# Tuning a minibinder against an M48 metallopeptidase

Our target was an M48 family metallopeptidase from an uncultured Alistipes species, or possibly one domain of it. The site combined a helical face, rich in charged and polar side chains, with neighbouring loops.

Here is the target sequence: RAALPPQLDPREEREQTEALRRAAQADLPPRIERLARQKGLRYAGLTIRAARTKWGSCSGRNTISLNLYLMTLPEHLRDFVILHELCHTVHHDHSPRFHALLDRLTGGREKELARELKRFAIRG

And here is the starting minibinder, 67 residues long: MLSEEEIREIIERGYRLATRLYRRFRARGFIAKADKVFPAYFVMENMMKINRSREIYDAFLEYVESL

The predicted pose of the binder on its target:
């Protein structure tokens, strides 16, 4: 955290992280299920964890991992990250086919949303 | 457009408010409401670093007051 509140101690930090974890557990599973259904995509499983370098990932077996710090992003960017990972269940690279799919699923807004997301840093 | 000092003040003020609300909701058994407070605060903090507008802080206030 770049600007520590005036007396953030380890206990407060743990409380905040646990609140984020519970919020992610409440929000992200129904969110990915809704988005997958709406877009006609499937995934094999979901894990929620803290990560320092990635907002999400998709394994070769189509298990999606989502970063609990997605809860620090506005909702439309949470959706964008989830759609990005769902597209990896179809295209396991960043080929033109992957980008075409993601662009279609975002209503033509892939480049705009990607640029916006790059302005955010992962908190952890 | 807010200055660096104004943004720091808003972030500190928002943090203190978020902490008070979180603890109040927890103490009263409103766990679901409590867990919405810090995500909203961190969204505001992140947006403030990108868009230096008081409107972002006002939106955070409006949201947490509605809980």
């Amino acid at each position: 955290r770049a600007a520590l509140p005036p007396q953030l101690d380890p206990r407060e930090e743990r409380e905040q992280t646990e609140a984020l974890r519970r919020a992610a557990q409440a929000d992200l599973p129904p969110r990915i299920e809704r988005l997958a259904r709406q877009k006609g995509l499937r995934y094999a499983g979901l894990t929620i964890r803290a990560a320092r370098t990635k907002w999400g990932s998709c394994s070769g077996r189509n298990t999606i991992s989502l970063n609990l710090y997605l809860m620090t992003l506005p909702e439309h960017l949470r959706d964008f990250v989830i759609l990005h990972e769902l597209c990896h269940t179809v295209h396991h690279d960043h080929s033109p086919r992957f980008h075409a799919l993601l662009d279609r699923l975002t209503g033509g807004r892939e480049k705009e949303l990607a640029r916006e997301l790059k302005r955010f840093a992962i908190r952890g | 457009m807010l200055s660096e000092e104004e943004i720091r003040e808003i972030i500190e003020r928002g943090y203190r408010l978020a902490t008070r609300l979180y603890r109040r909701f927890r103490a009263r058994g409103f766990i679901a409401k409590a867990d919405k407070v810090f995500p909203a605060y961190f969204v505001m903090e992140n947006m403030m670093k990108i868009n230096r507008s008081r409107e972002i802080y006002d939106a955070f206030l409006e949201y947490v007051e509605s809980l």

Along the target's helix lay E12, E15, Q16, A19, L20 and R22. Nearby were the stretch from M71 to P74 and, toward the end of the chain, R119 and F120. The binder faced them with two helices.

Each trial made one or more swaps in the best design so far, which we'll call the incumbent. Every structure and outcome here came from computation, with nothing measured.

## Trial 1: Y15R

We begin on binder helix 1, where Y15 rested against target P5 and hydrogen-bonded to Q16. With arginine there, the design ranked better and became the incumbent.

R15 lay against target L8 and E12, forming a salt bridge with the latter. Binder T19 gained a hydrogen bond to E12, while binder R23 lost its bridge to it. Reorganizing around that acidic side chain probably helped.

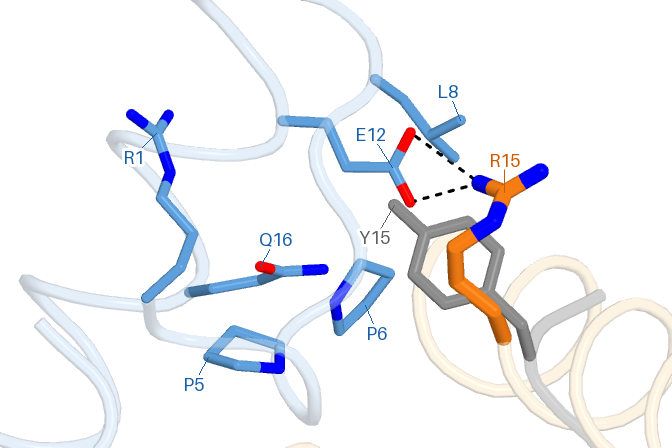
Y15R near target P5, L8, E12 and Q16, with the old side chain gray, the new one orange and target residues blue. Throughout, dashed lines are the polar contacts of just the one model drawn; the text follows the consensus of the predictions, so the two can differ.

## Trial 2: F42W

Over on helix 2, binder F42 sat among target Q16, L20, T72 and R123. The swap to tryptophan ranked worse.

W42 hydrogen-bonded to Q16 and reached A19, but gave up R123, and binder P39 came away from target L20. The larger ring may have disturbed the surrounding fit more than a hydrogen bond could repay.

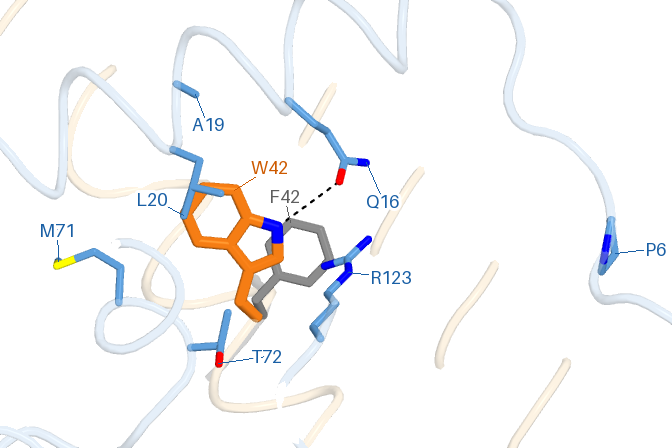
F42W among target Q16, A19, L20, T72 and R123.

## Trial 3: V43Q and K49L

Both swaps were on helix 2, where V43 nestled against target T72, L73 and P74, and K49 had no lasting partner. The pair ranked worse than the incumbent.

Q43 hydrogen-bonded to the backbone of target M71 but lost P74, and L49 found no steady contact. Glutamine may have been too long and polar for this spot, though its effect wasn't isolated.

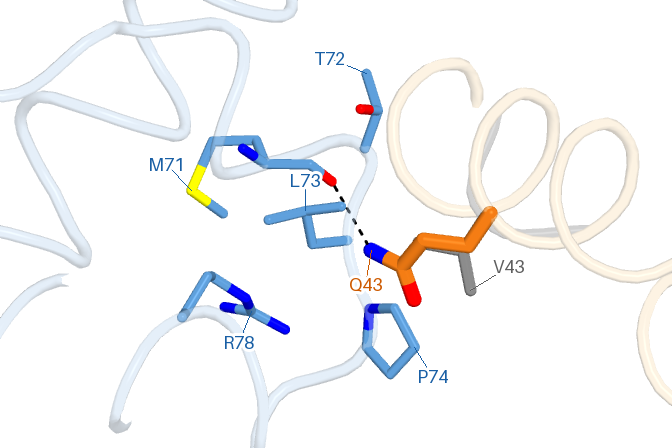
V43Q beside target M71, T72, L73 and P74.

## Trial 4: Y22L and F42Y

Binder Y22, on helix 1, lay across target E15 and A19 and hydrogen-bonded to target R22. Binder F42 touched Q16, L20, T72 and R123. Leucine and tyrosine in their places ranked far worse.

L22 only grazed E15, while Y42 gained a hydrogen bond to Q16 and lost R123. Leucine apparently lacked the reach of the ring it replaced, but either swap could have done harm.

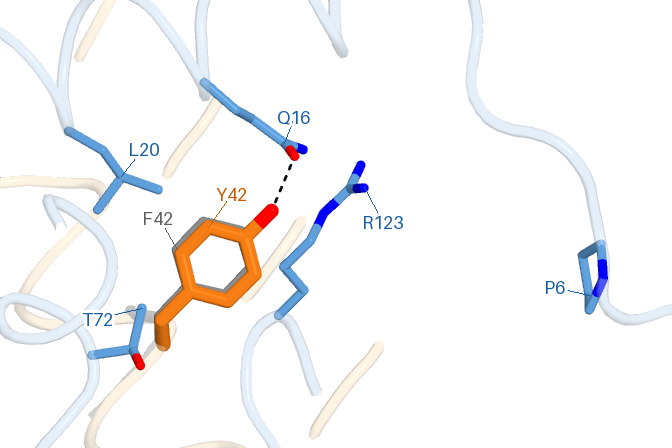
F42Y with target Q16, L20, T72 and R123.

## Trial 5: R15I and K49W

Here isoleucine replaced binder R15, which touched target L8 and bridged to E12, and tryptophan replaced the unengaged K49. The ranking hardly moved, so the incumbent stayed.

I15 just brushed target Q16, and W49 did the same to R1 and A2. Binder T19 lost E12, while binder M47 regained target P74. Evidently the salt bridge could be spared in this combination, perhaps because gains elsewhere offset it.

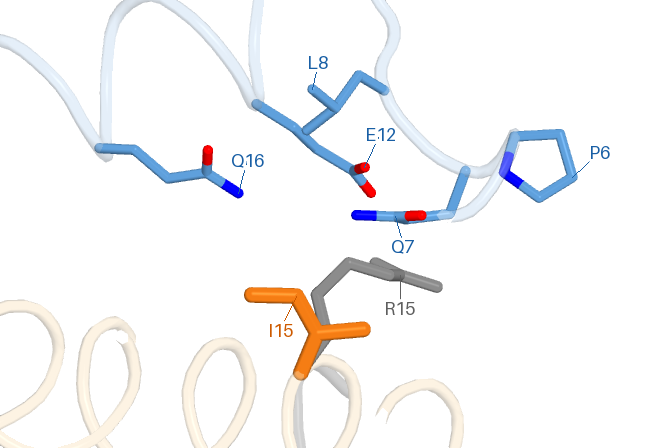
R15I near target L8, E12 and Q16.

## Trial 6: R15N and D35W

These swaps involved salt bridges on both helices: binder R15 to target E12, and binder D35, on helix 2, to target R22. The result ranked far worse.

N15 scarcely reached target Q16. W35 leaned on R22 with no charge to pair with it, and binder T19 and Y22 lost their hydrogen bonds to the target. Loosening both ends of the target's helical face together may have been too costly.

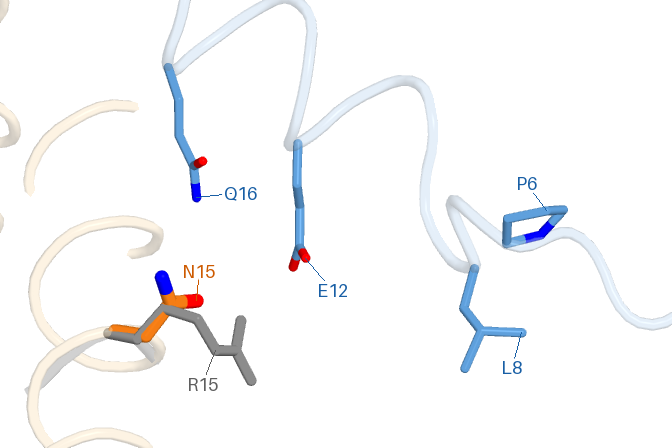
R15N alongside target L8, E12 and Q16.

## Trial 7: R15P and Y22M

Within helix 1, R15 met target L8 and E12, and Y22 met target E15, A19 and R22. With proline and methionine, the design ranked far worse.

P15 held no steady contact, and M22 kept only E15. Proline also lacks the backbone amide hydrogen that a helix relies on, so distortion may have compounded the lost contacts.

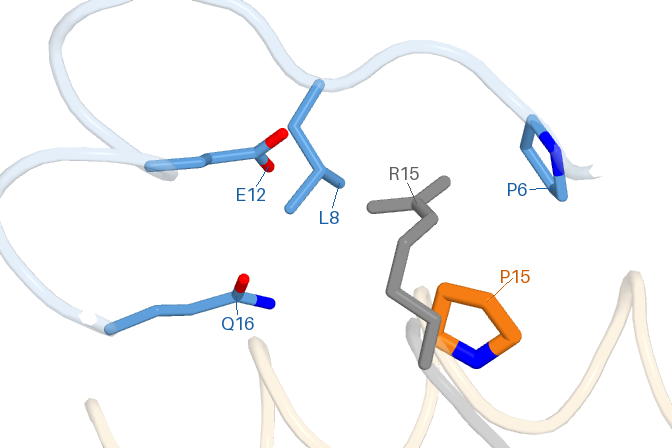
R15P with target P6, L8, E12 and Q16.

## Trial 8: Y22H and D35N

Binder Y22 and D35 shared a partner, target R22, through a hydrogen bond and a salt bridge respectively. Swapping them for histidine and asparagine ranked worse.

H22 touched only target E15, and the neutral N35 stayed against R22 without the bridge. A plausible reading is that both polar links were surrendered with no new packing in return.

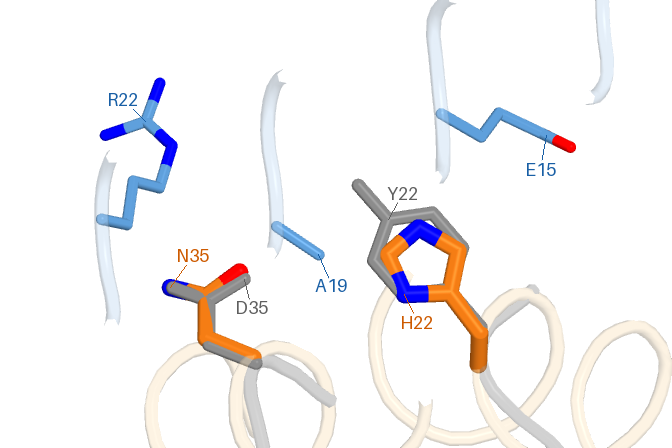
Y22H and D35N facing target E15, A19 and R22.

## Trial 9: V43A

What about trimming binder V43, which sat against target T72, L73 and P74? That swap alone ranked far worse.

A43 made only glancing contact with T72. Alanine generally suits a helix, so the likelier problem was the space left where valine's methyl groups had met the target.

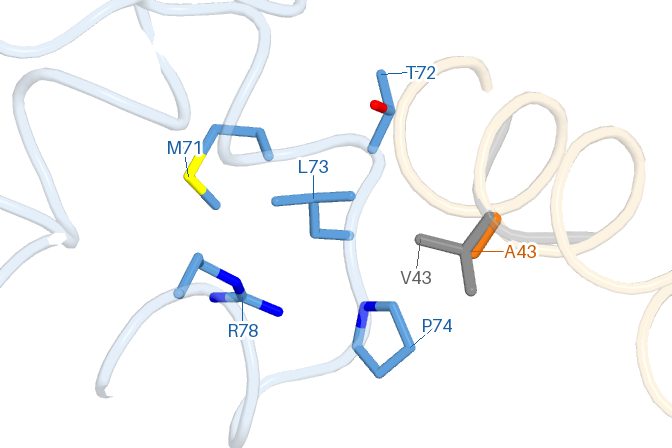
V43A next to target T72, L73 and P74.

## Trial 10: K49Q

Binder K49, which had no regular contact with the target, became glutamine. The design ranked about the same and wasn't kept.

Q49 found no partner either, suggesting that the charge mattered little here. That also makes V43Q the likelier cause in trial 3.

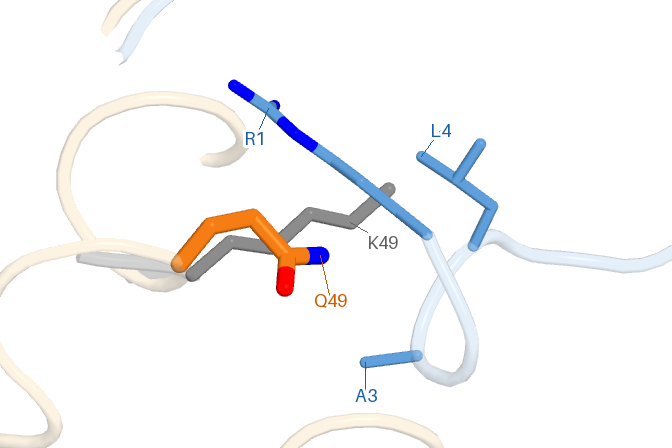
K49Q with target R1, A3 and L4.

## Trial 11: Y22F and F42Y

This trial removed a hydroxyl from binder Y22, which hydrogen-bonded to target R22, and added one to F42, amid target Q16, L20, T72 and R123. It ranked far worse.

The binder shifted on the target. F22 kept only E15, Y42 hydrogen-bonded to Q16, and binder R15 lost its bridge to E12. New salt bridges from binder R23 and R26 didn't rescue the design. Small chemical changes seem to have upset the wider fit, though we can't apportion the blame.

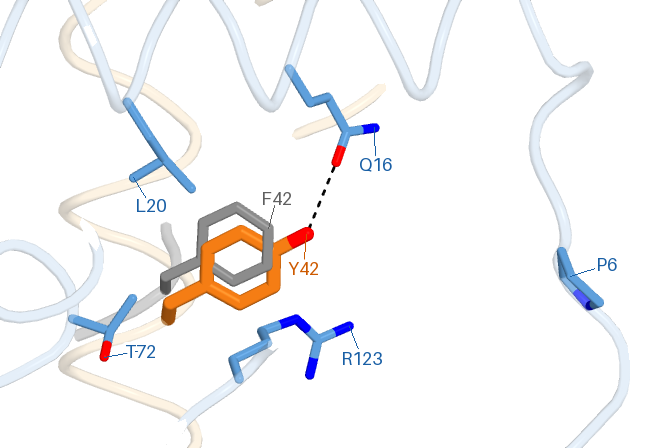
F42Y amid target Q16, L20, T72 and R123.

## Trial 12: D35Y

Tyrosine took the place of binder D35, which touched target R22 and paired with its charge. The ranking was essentially unchanged, and D35 stayed.

Y35 lay against target A19 and R22, perhaps making up for the missing salt bridge. Notice that binder Y22 lost its hydrogen bond here too, so that bond alone is unlikely to explain the earlier setbacks.

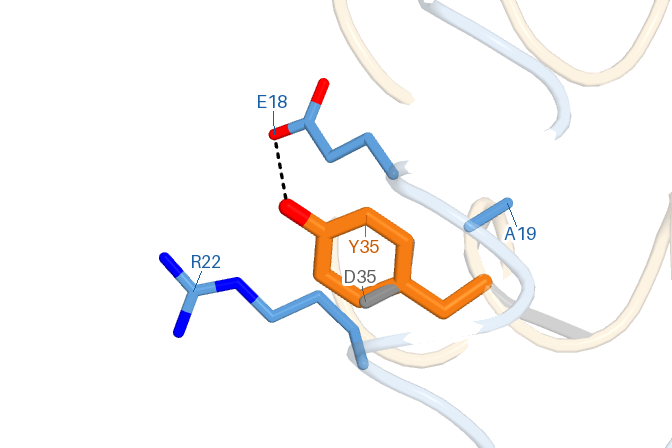
D35Y beside target E18, A19 and R22.

## Trial 13: R26E and P39V

Binder R26, on helix 1, sat close to another positive charge, target R22. Binder P39, within helix 2, touched target L20. Together, the swaps ranked better, and both passed into the new incumbent.

V39 settled against target M71. Binder I31 reached R22, D35 reached A19, and N46 added a hydrogen bond to T72. Removing proline may have steadied the helix, and reversing the charge may have eased repulsion. But E26 now sat near the negative target E15, and neither swap was tested alone.

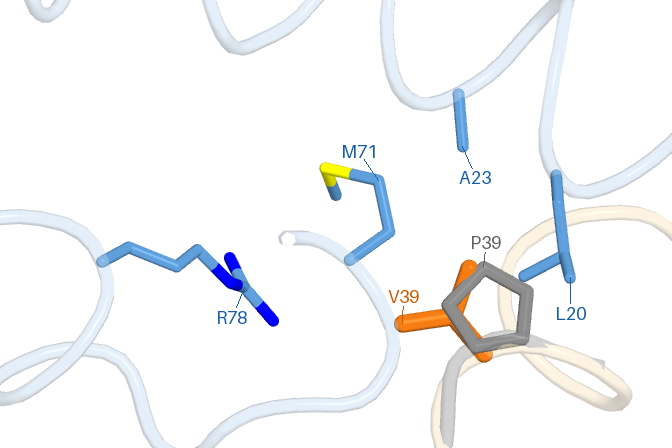
P39V near target L20, A23 and M71.

## Trial 14: R23K and V43W

In this incumbent, binder R23 on helix 1 touched target R11 and bridged to E15, while V43 rested on target T72. Lysine and tryptophan there ranked far worse.

No reliable binding arrangement emerged, so there were no new contacts to interpret. Crowding by tryptophan is a reasonable guess, but only a guess.

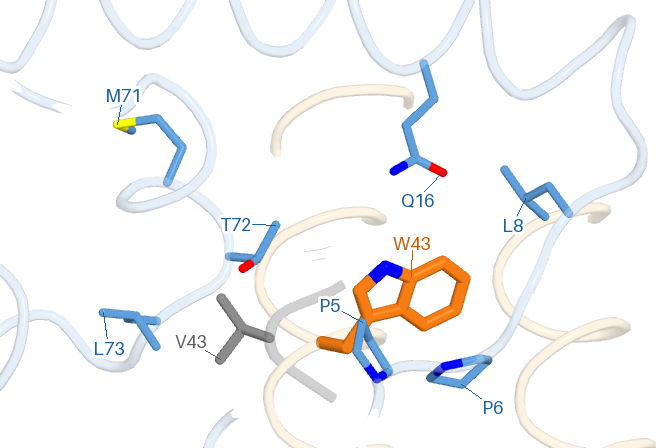
V43W with target M71, T72 and L73.

## Trial 15: D35T and V43Q

Binder D35 touched target A19 and bridged to R22, and V43 met T72. Their replacement by threonine and glutamine left the design ranking worse.

T35 touched A19 and A23 and hydrogen-bonded to R22, while Q43 again bonded to the backbone of M71. However, binder V39 lost M71 and M47 lost P74. The new hydrogen bonds may have been poor compensation for that packing and the salt bridge.

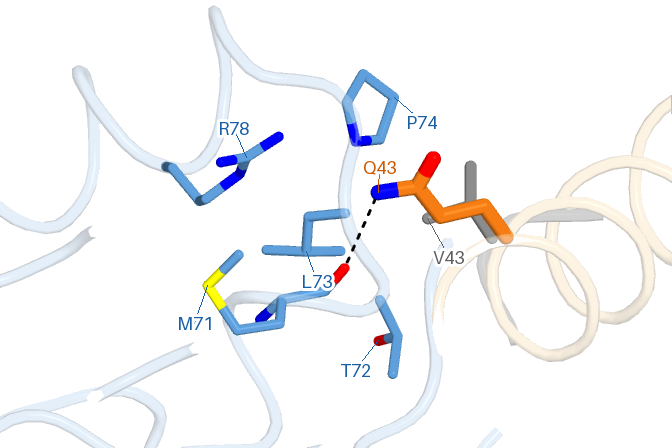
V43Q alongside target M71, T72 and P74.

## Trial 16: E12Y

The binder's own E12, on helix 1, only skimmed target P6. With tyrosine there, the design ranked about level, and the incumbent held.

Y12 made no lasting contact, as we might expect at the fringe of an interface.

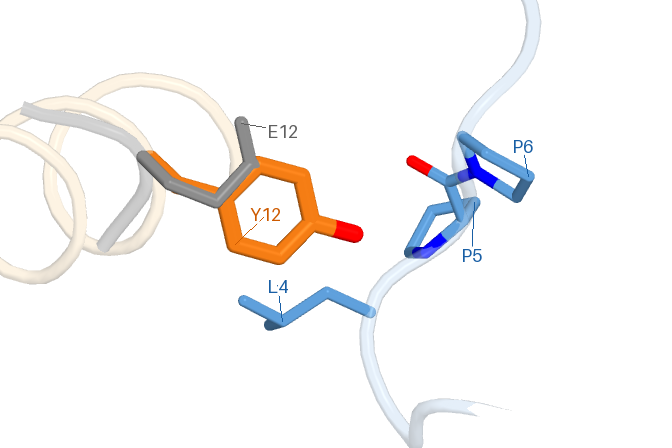
Binder swap E12Y near target L4, P5 and P6.

## What this target wanted

The best design came from trial 13 and carried Y15R, R26E and P39V. It ranked far better than the start, and its interface was predicted with confidence.

Here is its sequence: MLSEEEIREIIERGRRLATRLYRRFEARGFIAKADKVFVAYFVMENMMKINRSREIYDAFLEYVESL

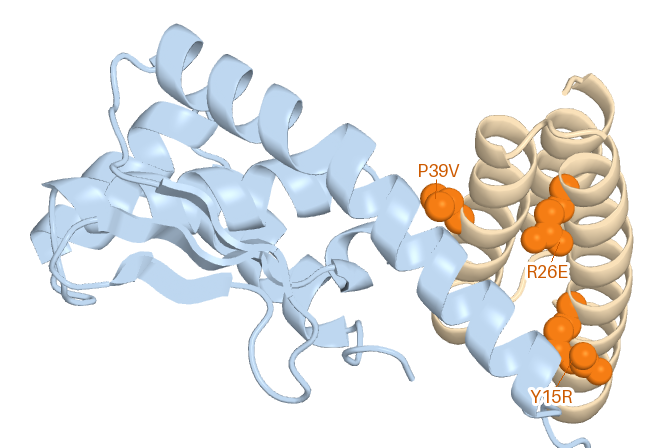
The whole final complex, with the target pale blue, the binder pale orange and the side chains from Y15R, R26E and P39V as orange spheres.

So what should we take away? On binder helix 2, the predictions favored a largely hydrophobic face with well-matched sizes. F38 and F42 covered the target helix, V39 and V43 met target M71 and T72, and M47 and I50 lay against target F120, with N46 hydrogen-bonding to T72. Single swaps gave the clearest evidence: phenylalanine beat tryptophan at 42, and valine beat alanine by a wide margin at 43.

Along the target's charged helix, they favored complementary partners: binder R15 and T19 at target E12, binder R23 at E15, and binder Y22 and D35 at R22. Individual salt bridges could be traded, since tyrosine served about as well at 35. Every design lacking Y22 ranked worse or far worse, although each carried another swap. Glutamate at 26 and valine at 39 were favored as a pair, while binder positions 12 and 49 seemed to matter little.

The predictions argued against shrinking V43, enlarging F42, or giving up the polar links to target E12 and R22 together. Above all, they favored preserving a close fit: every design that gained a hydrogen bond through position 42 or 43 ranked below its incumbent.